# Mutating a minibinder against YceD

The target is the large ribosomal RNA subunit accumulation protein YceD from Hydrogenophilus.

Target sequence: MSEHPDLLAQVFDPVAFVRGDAPWSGKVAAARFARAAEQIGDLAATLDWRVEPERTPEGRAASRLRLEGVLPVVCPHCLAVAPWTVAIERLVVWYRSAAAIPEEELEEENWDARVMDEPITLLELLEEELLLAWPQGAVHDGCALPGPAQVGEPLSPFSVLLQMER

Starting minibinder: RRRRRRRRIRILNIYTFEDDDGRIVFVLKYRDGNGEDRIAVAEYDKDDRRDYKRFRQYFRKILRQGFRR

Predicted structure:
Amino acid sequence: MSEHPDLLAQVFDPVAFVRGDAPWSGKVAAARFARAAEQIGDLAATLDWRVEPERTPEGRAASRLRLEGVLPVVCPHCLAVAPWTVAIERLVVWYRSAAAIPEEELEEENWDARVMDEPITLLELLEEELLLAWPQGAVHDGCALPGPAQVGEPLSPFSVLLQMER
Amino acid sequence: RRRRRRRRIRILNIYTFEDDDGRIVFVLKYRDGNGEDRIAVAEYDKDDRRDYKRFRQYFRKILRQGFRR
């Protein structure tokens, strides 16, 4: 049994992490992304992860997440397994409450606000980023789109919501 | 009386593709905390930063949800 600490499974404290002022890094087996397991073509594949502490100009704790490597994924259309070159970098800025998040956060592609109101692990954070970056069905050339009847037309409520101003 | 919500969803499938208008469509098939299979769909213009941000916010909420009866 290894005595190495499992930094990905610990509850992540972004304030303490920024105070420590040292990046963390390591390797993560694809099998650890349990929510994505059925979409991964080789659970023994590994990715390199890194998290760096940052502060905003206002002094807020921020964490720069990185996830890199090659992940075999199952194409949902043709069921072939194809390599996905993962190259994810996201800046998370931590807030004590949702009310403190500036409205312009909706206009900023390069960072996301998160509220420190529930325990979360680095593994969970990295898995969310992996899922949100999931490649188009054309992970390999020649994959056809899913049939239109299965996905539904852009008249869905979500398409309308995405176009509306709040 | 407060209980922390548990993460109970299971991802059944993820589809992404470009529709006829050039927008990216993201489809998430998942099983919720009550055991019900669900589909969440959103689309975004890959060149529109606000669309992309709203897409991220929408699916993050789904991925973080615990389900109540």
């Amino acid at each position: 049994m290894s005595e190495h600490p499992d930094l990905l499974a610990q509850v992540f404290d972004p304030v303490a992490f920024v105070r420590g002022d040292a990046p963390w890094s390591g390797k993560v087996a694809a099998a650890r992304f349990a929510r994505a397991a059925e979409q991964i073509g080789d659970l023994a594949a590994t990715l390199d992860w890194r998290v760096e502490p940052e502060r905003t100009p206002e002094g807020r704790a921020a964490s720069r997440l990185r996830l890199e490597g090659v992940l075999p994924v199952v194409c949902p259309h043709c069921l072939a397994v194809a390599p996905w070159t993962v190259a994810i970098e996201r800046l998370v800025v931590w807030y004590r409450s949702a009310a403190a998040i500036p409205e312009e956060e909706l206009e900023e592609e390069n960072w996301d606000a998160r509220v420190m109101d529930e325990p979360i692990t680095l593994l969970e954070l990295l898995e969310e980023e992996l899922l949100l970056a999931w490649p188009q069905g054309a992970v390999h050339d020649g994959c056809a789109l899913p049939g239109p009847a299965q996905v539904g037309e852009p008249l869905s409520p979500f398409s309308v919501l995405l176009q509306m101003e709040r | 009386r407060r209980r922390r919500r548990r993460r109970r969803i299971r991802i059944l499938n993820i589809y992404t593709f470009e529709d006829d208008d050039g927008r990216i469509v993201f489809v998430l098939k998942y099983r919720d905390g009550n055991g019900e299979d669900r589909i969440a769909v959103a689309e975004y213009d890959k060149d529109d930063r606000r669309d992309y941000k709203r897409f991220r916010q929408y699916f993050r909420k789904i991925l973080r949800q615990g389900f109540r009866r």

Every structure and effect described here is a computed prediction, and none comes from a binding experiment.

1. Y15→M/F55→V/R56→D leaves predicted affinity about the same, so the starting design remains the parent. On the binder's first strand, M15 only grazes target P76, against which Y15 packs. On its helix, V55 loses the contact F55 makes with target L132. R56 forms salt bridges with target D112 and E129 but lies close to the like charge of target R90, whereas D56 pairs with R90 itself. The binder shifts, and its R60 picks up target E128. This patch carries both charges, which may be why a reversal is tolerated.

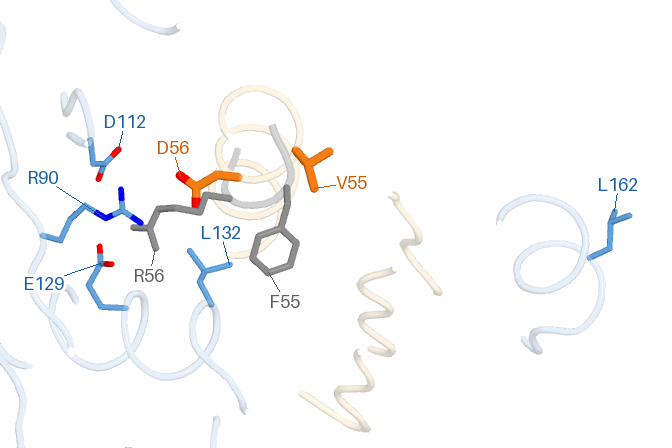
R56→D and F55→V near target R90, D112, E129 and L132, with old side chains in gray, new ones in orange and target residues in blue. Throughout, dashed lines are the polar contacts of just the one model drawn; some don't hold up in repeat predictions, and the text doesn't count them.

2. I9→L makes no appreciable difference to predicted affinity. In the loop before the first strand, leucine packs against target R35, which isoleucine only brushes, and binder F67 also comes to rest on R35. The long aliphatic stem of an arginine is a reasonable partner for hydrophobic side chains, but the extra contact brings no evident benefit, and the parent stays.

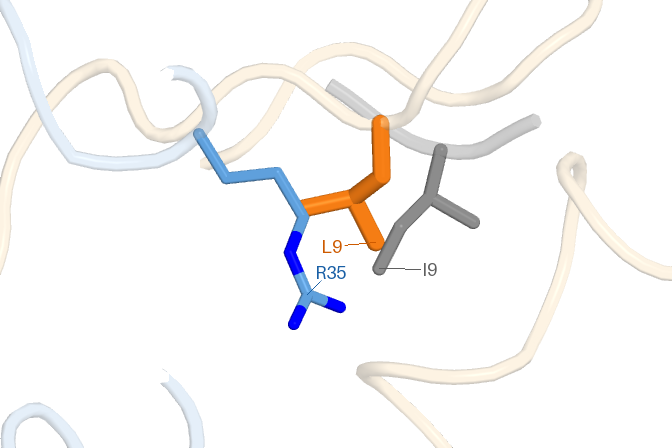
I9→L beside target R35.

3. With R4→Q/R7→K/I14→W, predicted affinity is essentially unchanged. Loop positions 4 and 7 make no lasting contact before or after. On the first strand, I14 packs against target Q39 and W134, while the larger W14 keeps W134 and trades Q39 for P76, P135 and A138. The binder repositions, and its T16 gains a hydrogen bond with target H77 but loses its backbone pairing with target G137. The site seems to accept a bulky hydrophobic residue by exchanging one set of contacts for another.

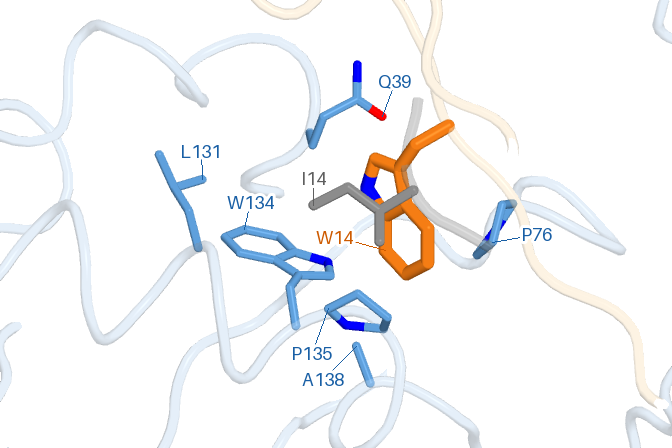
I14→W among target Q39, P76, W134, P135 and A138.

4. Y15→T/E43→F/Q57→N is neutral for predicted affinity. The short T15 no longer reaches target P76, and N57, on the helix, loses the hydrogen bond from Q57 to target E105. Position 43, on the third strand, stays clear of the target. As the binder shifts, its R64 gains a salt bridge with target E128. Either this compensates or the lost contacts contribute little.

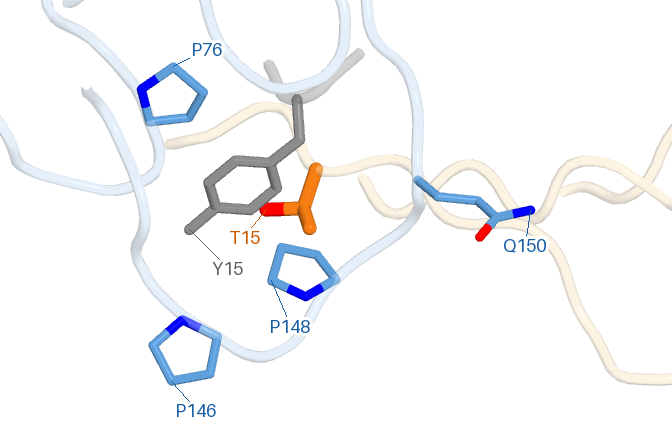
Y15→T with target P76, P146, P148 and Q150.

5. F55→L/R56→I/L63→Q causes a large predicted loss, and the model cannot place the binder with confidence. All three positions lie on the binder's helix. In the parent, F55 rests on target L132, R56 pairs with target D112 and E129, and L63 packs against target E128, L131 and L132. Since mutant 1 tolerates changes at 55 and 56, a polar glutamine against the target's leucines is a plausible cause. Removing all charge from position 56 could also matter, and this mutant cannot separate the two.

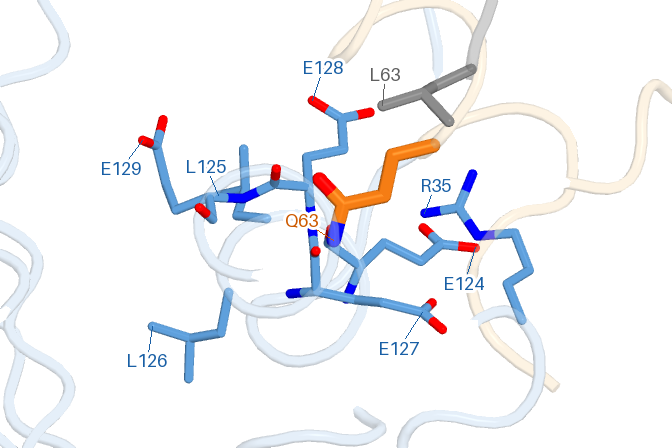
L63→Q, overlaid on the parent's pose, near target R35, E128 and E129.

6. Predicted affinity holds steady with F17→Y/R54→E/Y58→Q. On the first strand, F17 barely meets target Q136, and Y17 packs against target V151 in a shifted pose. On the helix, position 54 only skims target L106 whichever charge it carries, and position 58 has no stable partner. These positions appear peripheral, and the starting design is still the parent.

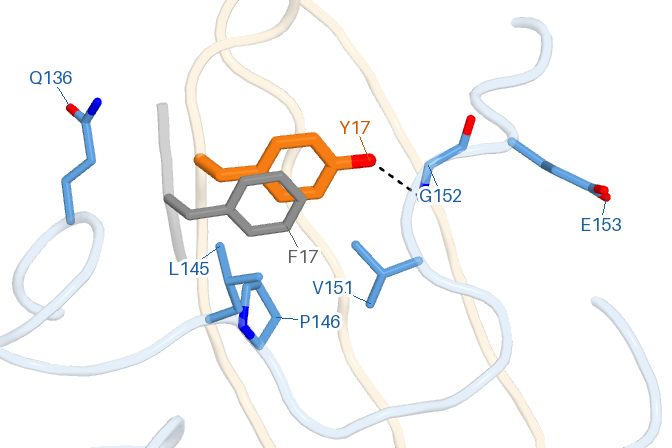
F17→Y near target Q136, L145 and V151.

7. R49→T increases predicted affinity. R49, early in the binder's helix, packs against target E109 and forms a salt bridge with it. Threonine gives up the salt bridge but, with the binder repositioned, packs along target E107, E108 and E109. Arginine looks like the natural partner for this acidic stretch, yet an exposed salt bridge is often worth little, and a compact side chain may let the helix sit more snugly. As the only mutation, R49→T earns the credit, and this mutant becomes the parent.

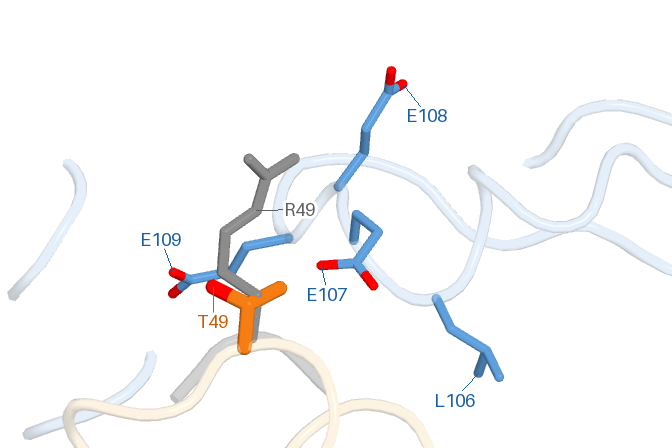
R49→T beside target L106, E107, E108 and E109, with the earlier binder overlaid on the new pose.

8. L12→F/R64→Y yields neither a predicted gain nor a loss. Position 12 hydrogen-bonds to target Q39 through its backbone, which phenylalanine does equally well. Late in the helix, Y64 gives up the salt bridge from R64 to target E118, escapes the like charge of target R114, and both packs on and hydrogen-bonds to target E128. Meanwhile the binder shifts, and its I11 loses a backbone pairing with target R35. The changes may cancel, and neither mutation is kept.

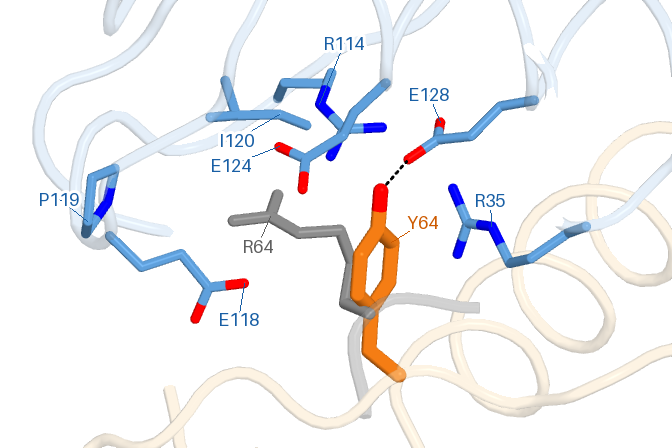
R64→Y among target R114, E118, E124 and E128.

9. Predicted affinity decreases sharply with R8→K/F17→A/F59→R. In the parent's helix, F59 packs against target L131 and L132, but R59 retains only L132. In the opening loop, K8 loses the contact R8 makes with target R35, while A17 finds target L145. The binder moves, breaking the salt bridge from its R10 to target E38 and the packing of its F67 on target E124. Placing a charge against leucines is the likeliest cause, although the other mutations may contribute.

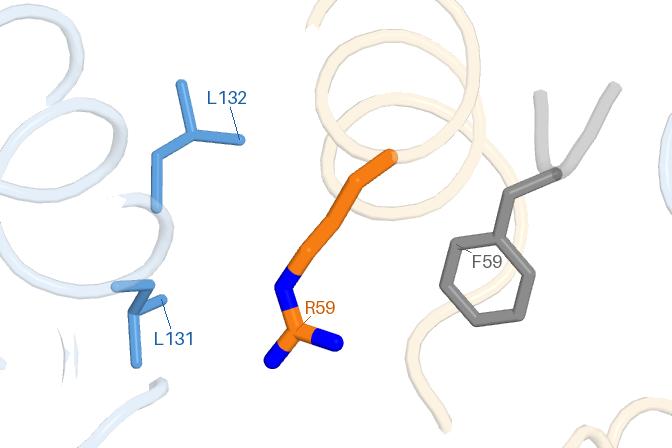
F59→R beside target L131 and L132, with the earlier binder overlaid on the new pose.

10. L12→M has no notable effect on predicted affinity. Methionine preserves the backbone hydrogen bond to target Q39, as phenylalanine does in mutant 8. A contact made by the main chain depends little on the side chain, which probably explains why these hydrophobic residues are interchangeable here.

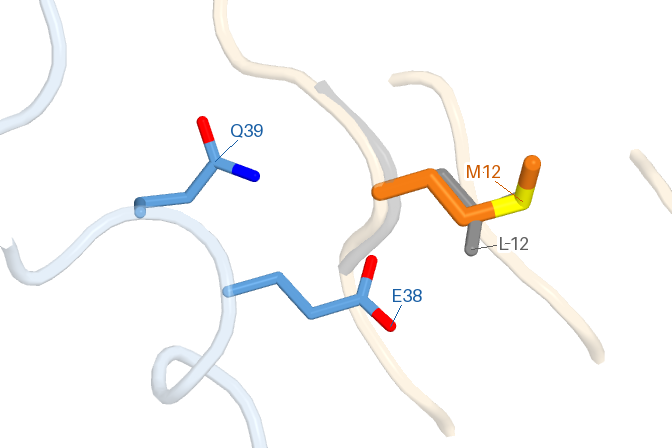
L12→M next to target E38 and Q39.

11. N13→M/R60→Y produces a predicted gain. Position 13, on the first strand, only grazes target Q39 and P76 in either form. On the helix, R60 forms a salt bridge with target D112 but sits near the like charge of target R114. Y60 instead hydrogen-bonds to target R114 and E129 and packs against R114, E128 and L132. An uncharged ring with a hydroxyl suits such a mixed surface, so tyrosine probably drives the gain, though it is not tested alone. The pose adjusts, and both mutations join R49→T in the new parent.

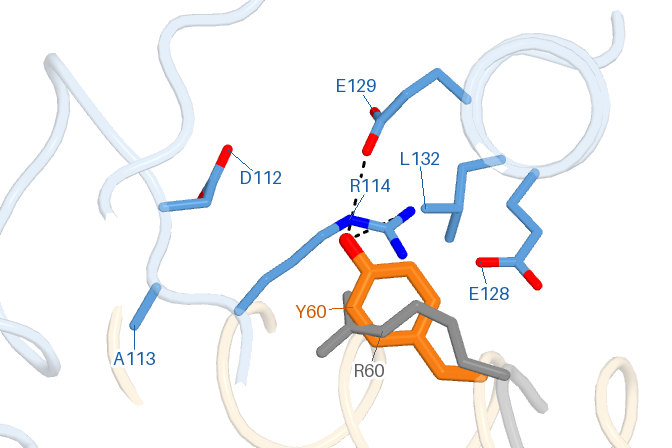
R60→Y among target D112, R114, E128, E129 and L132.

12. I14→E/V41→E/F59→E leads to a steep predicted loss. E14 gives up the packing of I14 against target Q39 and W134, and E59 leaves target L131 and L132 altogether. Position 41, on the third strand, loses only a faint contact with target L161. The binder shifts, and its I11 parts from target Q39. Carboxylates are costly to strip of water and make poor partners for hydrophobic surfaces. No single mutation is isolated, but large predicted losses now accompany both charges at position 59, which suggests that it needs a nonpolar residue.

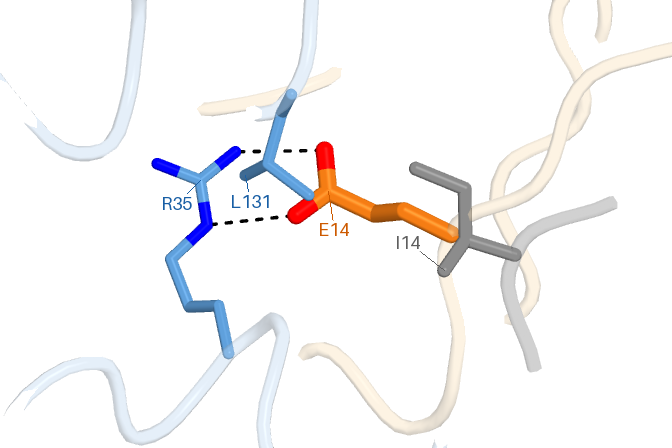
I14→E near target R35 and L131, with the earlier binder overlaid on the new pose.

13. Y15→L leaves predicted affinity where it is. In the current parent, Y15 packs against target P76, H77 and G137 and hydrogen-bonds to H77, whereas leucine keeps only P76. The contacts do not explain why this costs nothing, but the result agrees with the tolerance of methionine and threonine in mutants 1 and 4.

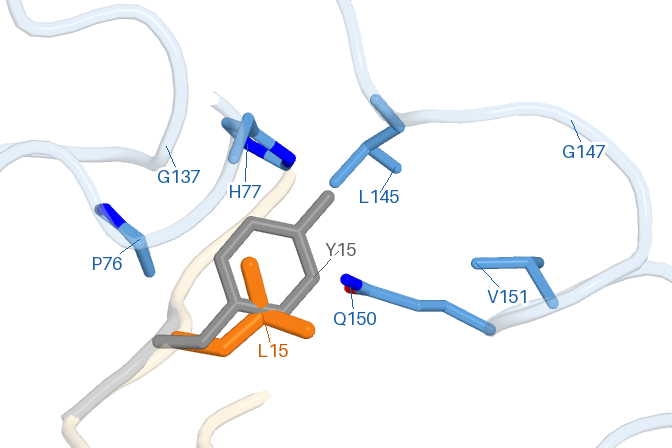
Y15→L near target P76, H77 and G137.

14. For I11→V, predicted affinity matches the parent's. Valine preserves the backbone hydrogen bonds with target R35 and Q39, as well as the packing against R35, Q39 and L131. Both residues are β-branched and well suited to a strand, and the extra carbon of isoleucine appears dispensable.

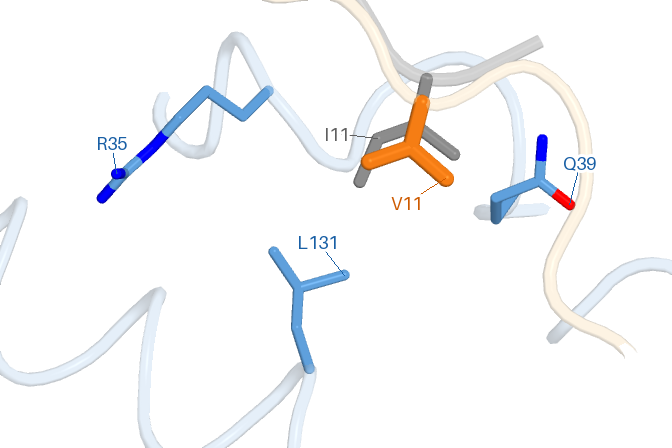
I11→V against target R35, Q39 and L131.

15. R8→D/I11→V/K61→E is also level with the parent in predicted affinity. In the loop, D8 loses the packing of R8 on target R35 and its salt bridge with target E124, and only brushes target A34. V11 again keeps its contacts, and helix position 61 has no partner either way. Although the pose shifts, the binder evidently manages without R8, which makes R8→K a less likely cause of the predicted loss in mutant 9.

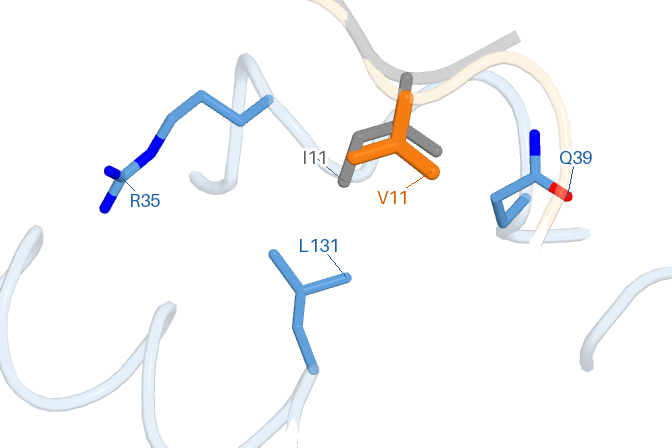
I11→V with target R35, Q39 and L131 in the triple mutant.

16. I9→L/T16→N brings no real change in predicted affinity. Both residues at position 9 pack against target R35. On the first strand, T16 hydrogen-bonds to the backbone of target P135 and Q136, while N16 bonds to that of W134 and P135. Each packs on target Q136 and pairs backbone to backbone with target G137. Either small polar side chain seems able to satisfy this loop.

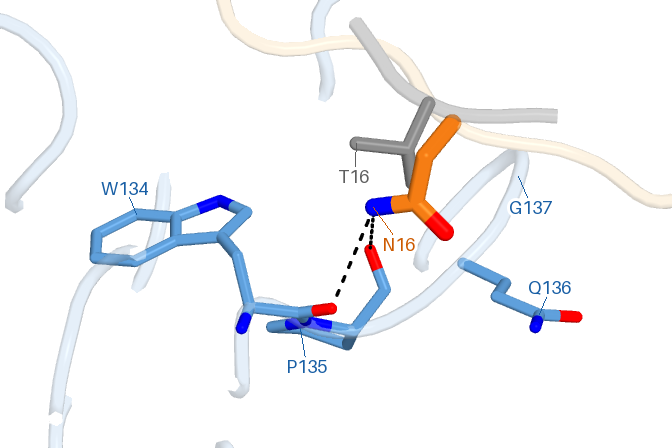
T16→N along target W134, P135, Q136 and G137.

17. R69→E does not noticeably alter predicted affinity. The binder's last residue has no steady contact as arginine and packs against target P119 as glutamate. Chain ends tend to be mobile, so a new contact there may be worth little.

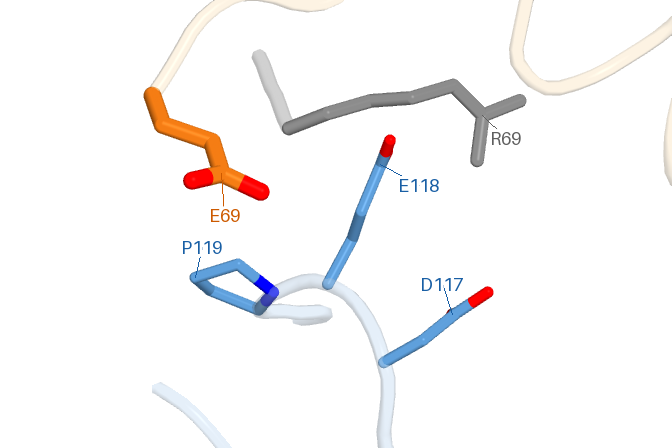
R69→E near target D117, E118 and P119, with the earlier binder overlaid on the new pose.

18. With R54→E alone, predicted affinity stays about the same, and the parent is still mutant 11. Neither residue engages the target from this helix position, consistent with the tolerated reversal in mutant 6. Binder Y60 loses its hydrogen bond to target E129 at no evident cost, suggesting that this bond is not what makes tyrosine useful.

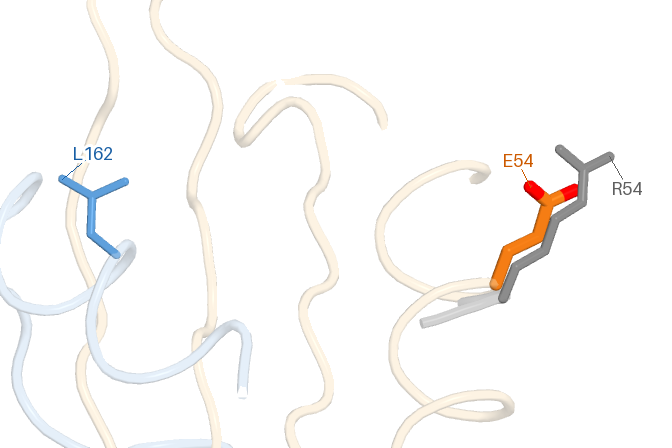
R54→E with target L162.

19. Predicted affinity increases with F26→Y/I39→M/L63→V. On the second strand, F26 packs against target L132, whereas Y26 hydrogen-bonds to the backbone of target L131. Binder position 39, on the third strand, stays out of contact. V63 keeps the backbone hydrogen bond to target R35 and the packing on E128, but lets go of L131. Binder F59 now also packs on target E128, and binder F67 on target R35. The new hydroxyl may anchor the sheet while the smaller valine lets its neighbors settle, though their contributions cannot be separated. All three mutations are kept.

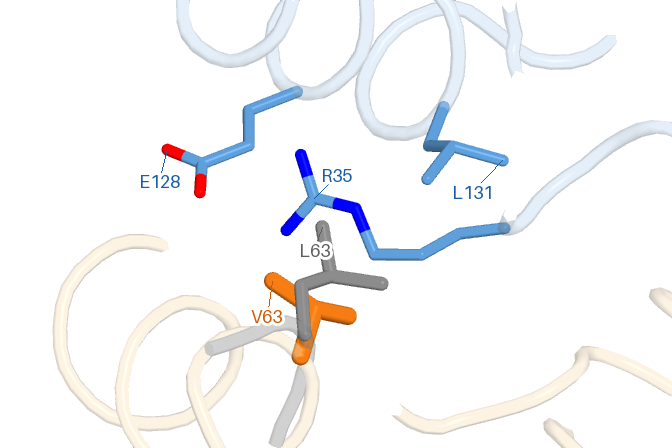
L63→V among target R35, E128 and L131.

Mutant 19 is the best design overall. It carries N13→M/F26→Y/I39→M/R49→T/R60→Y/L63→V and shows a large predicted gain over the starting design, with a confidently modelled interface.

Final minibinder: RRRRRRRRIRILMIYTFEDDDGRIVYVLKYRDGNGEDRMAVAEYDKDDTRDYKRFRQYFYKIVRQGFRR

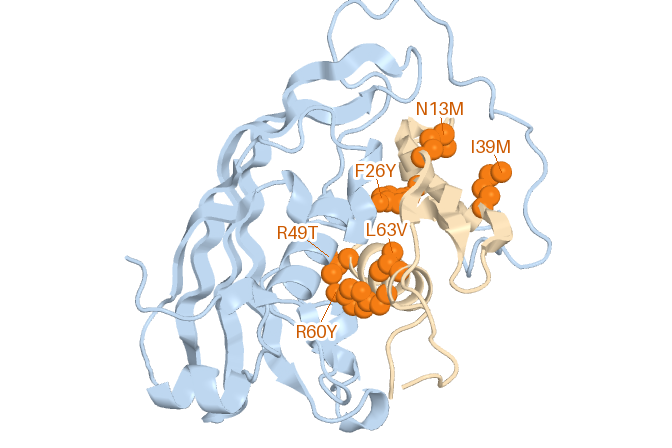
The whole final complex, with the target in pale blue, the binder in pale orange and side chains that differ from the start as orange spheres.

For this target, the predictions favor a hydrophobic core around target L131, L132 and W134. Binder F59 appears central to it, supported by isoleucine or valine at 11, a hydrophobic residue at 14, and a nonpolar one at 63, where valine suffices. The first strand attaches through backbone hydrogen bonds from positions 11 and 12 to target R35 and Q39, and through a small polar residue at 16 against target P135 to G137. Tyrosine at 26 adds a hydrogen bond to the backbone of target L131.

Along the target's charged surface, the predictions favor fit over added charge: a compact threonine at binder position 49 against target E107 to E109, and probably tyrosine at 60 against target R114. Salt bridges from binder R10, R50, K53 and R56 persist in the final model, though their individual value is untested. Binder positions 8, 15, 54 and 69, and the side chain at 12, tolerate change with little predicted effect. The main thing to avoid is a charge at 59, followed, less certainly, by a charge at 14 or a polar side chain at 63. Each appears only in combination with other mutations, but always in a mutant with a large predicted loss.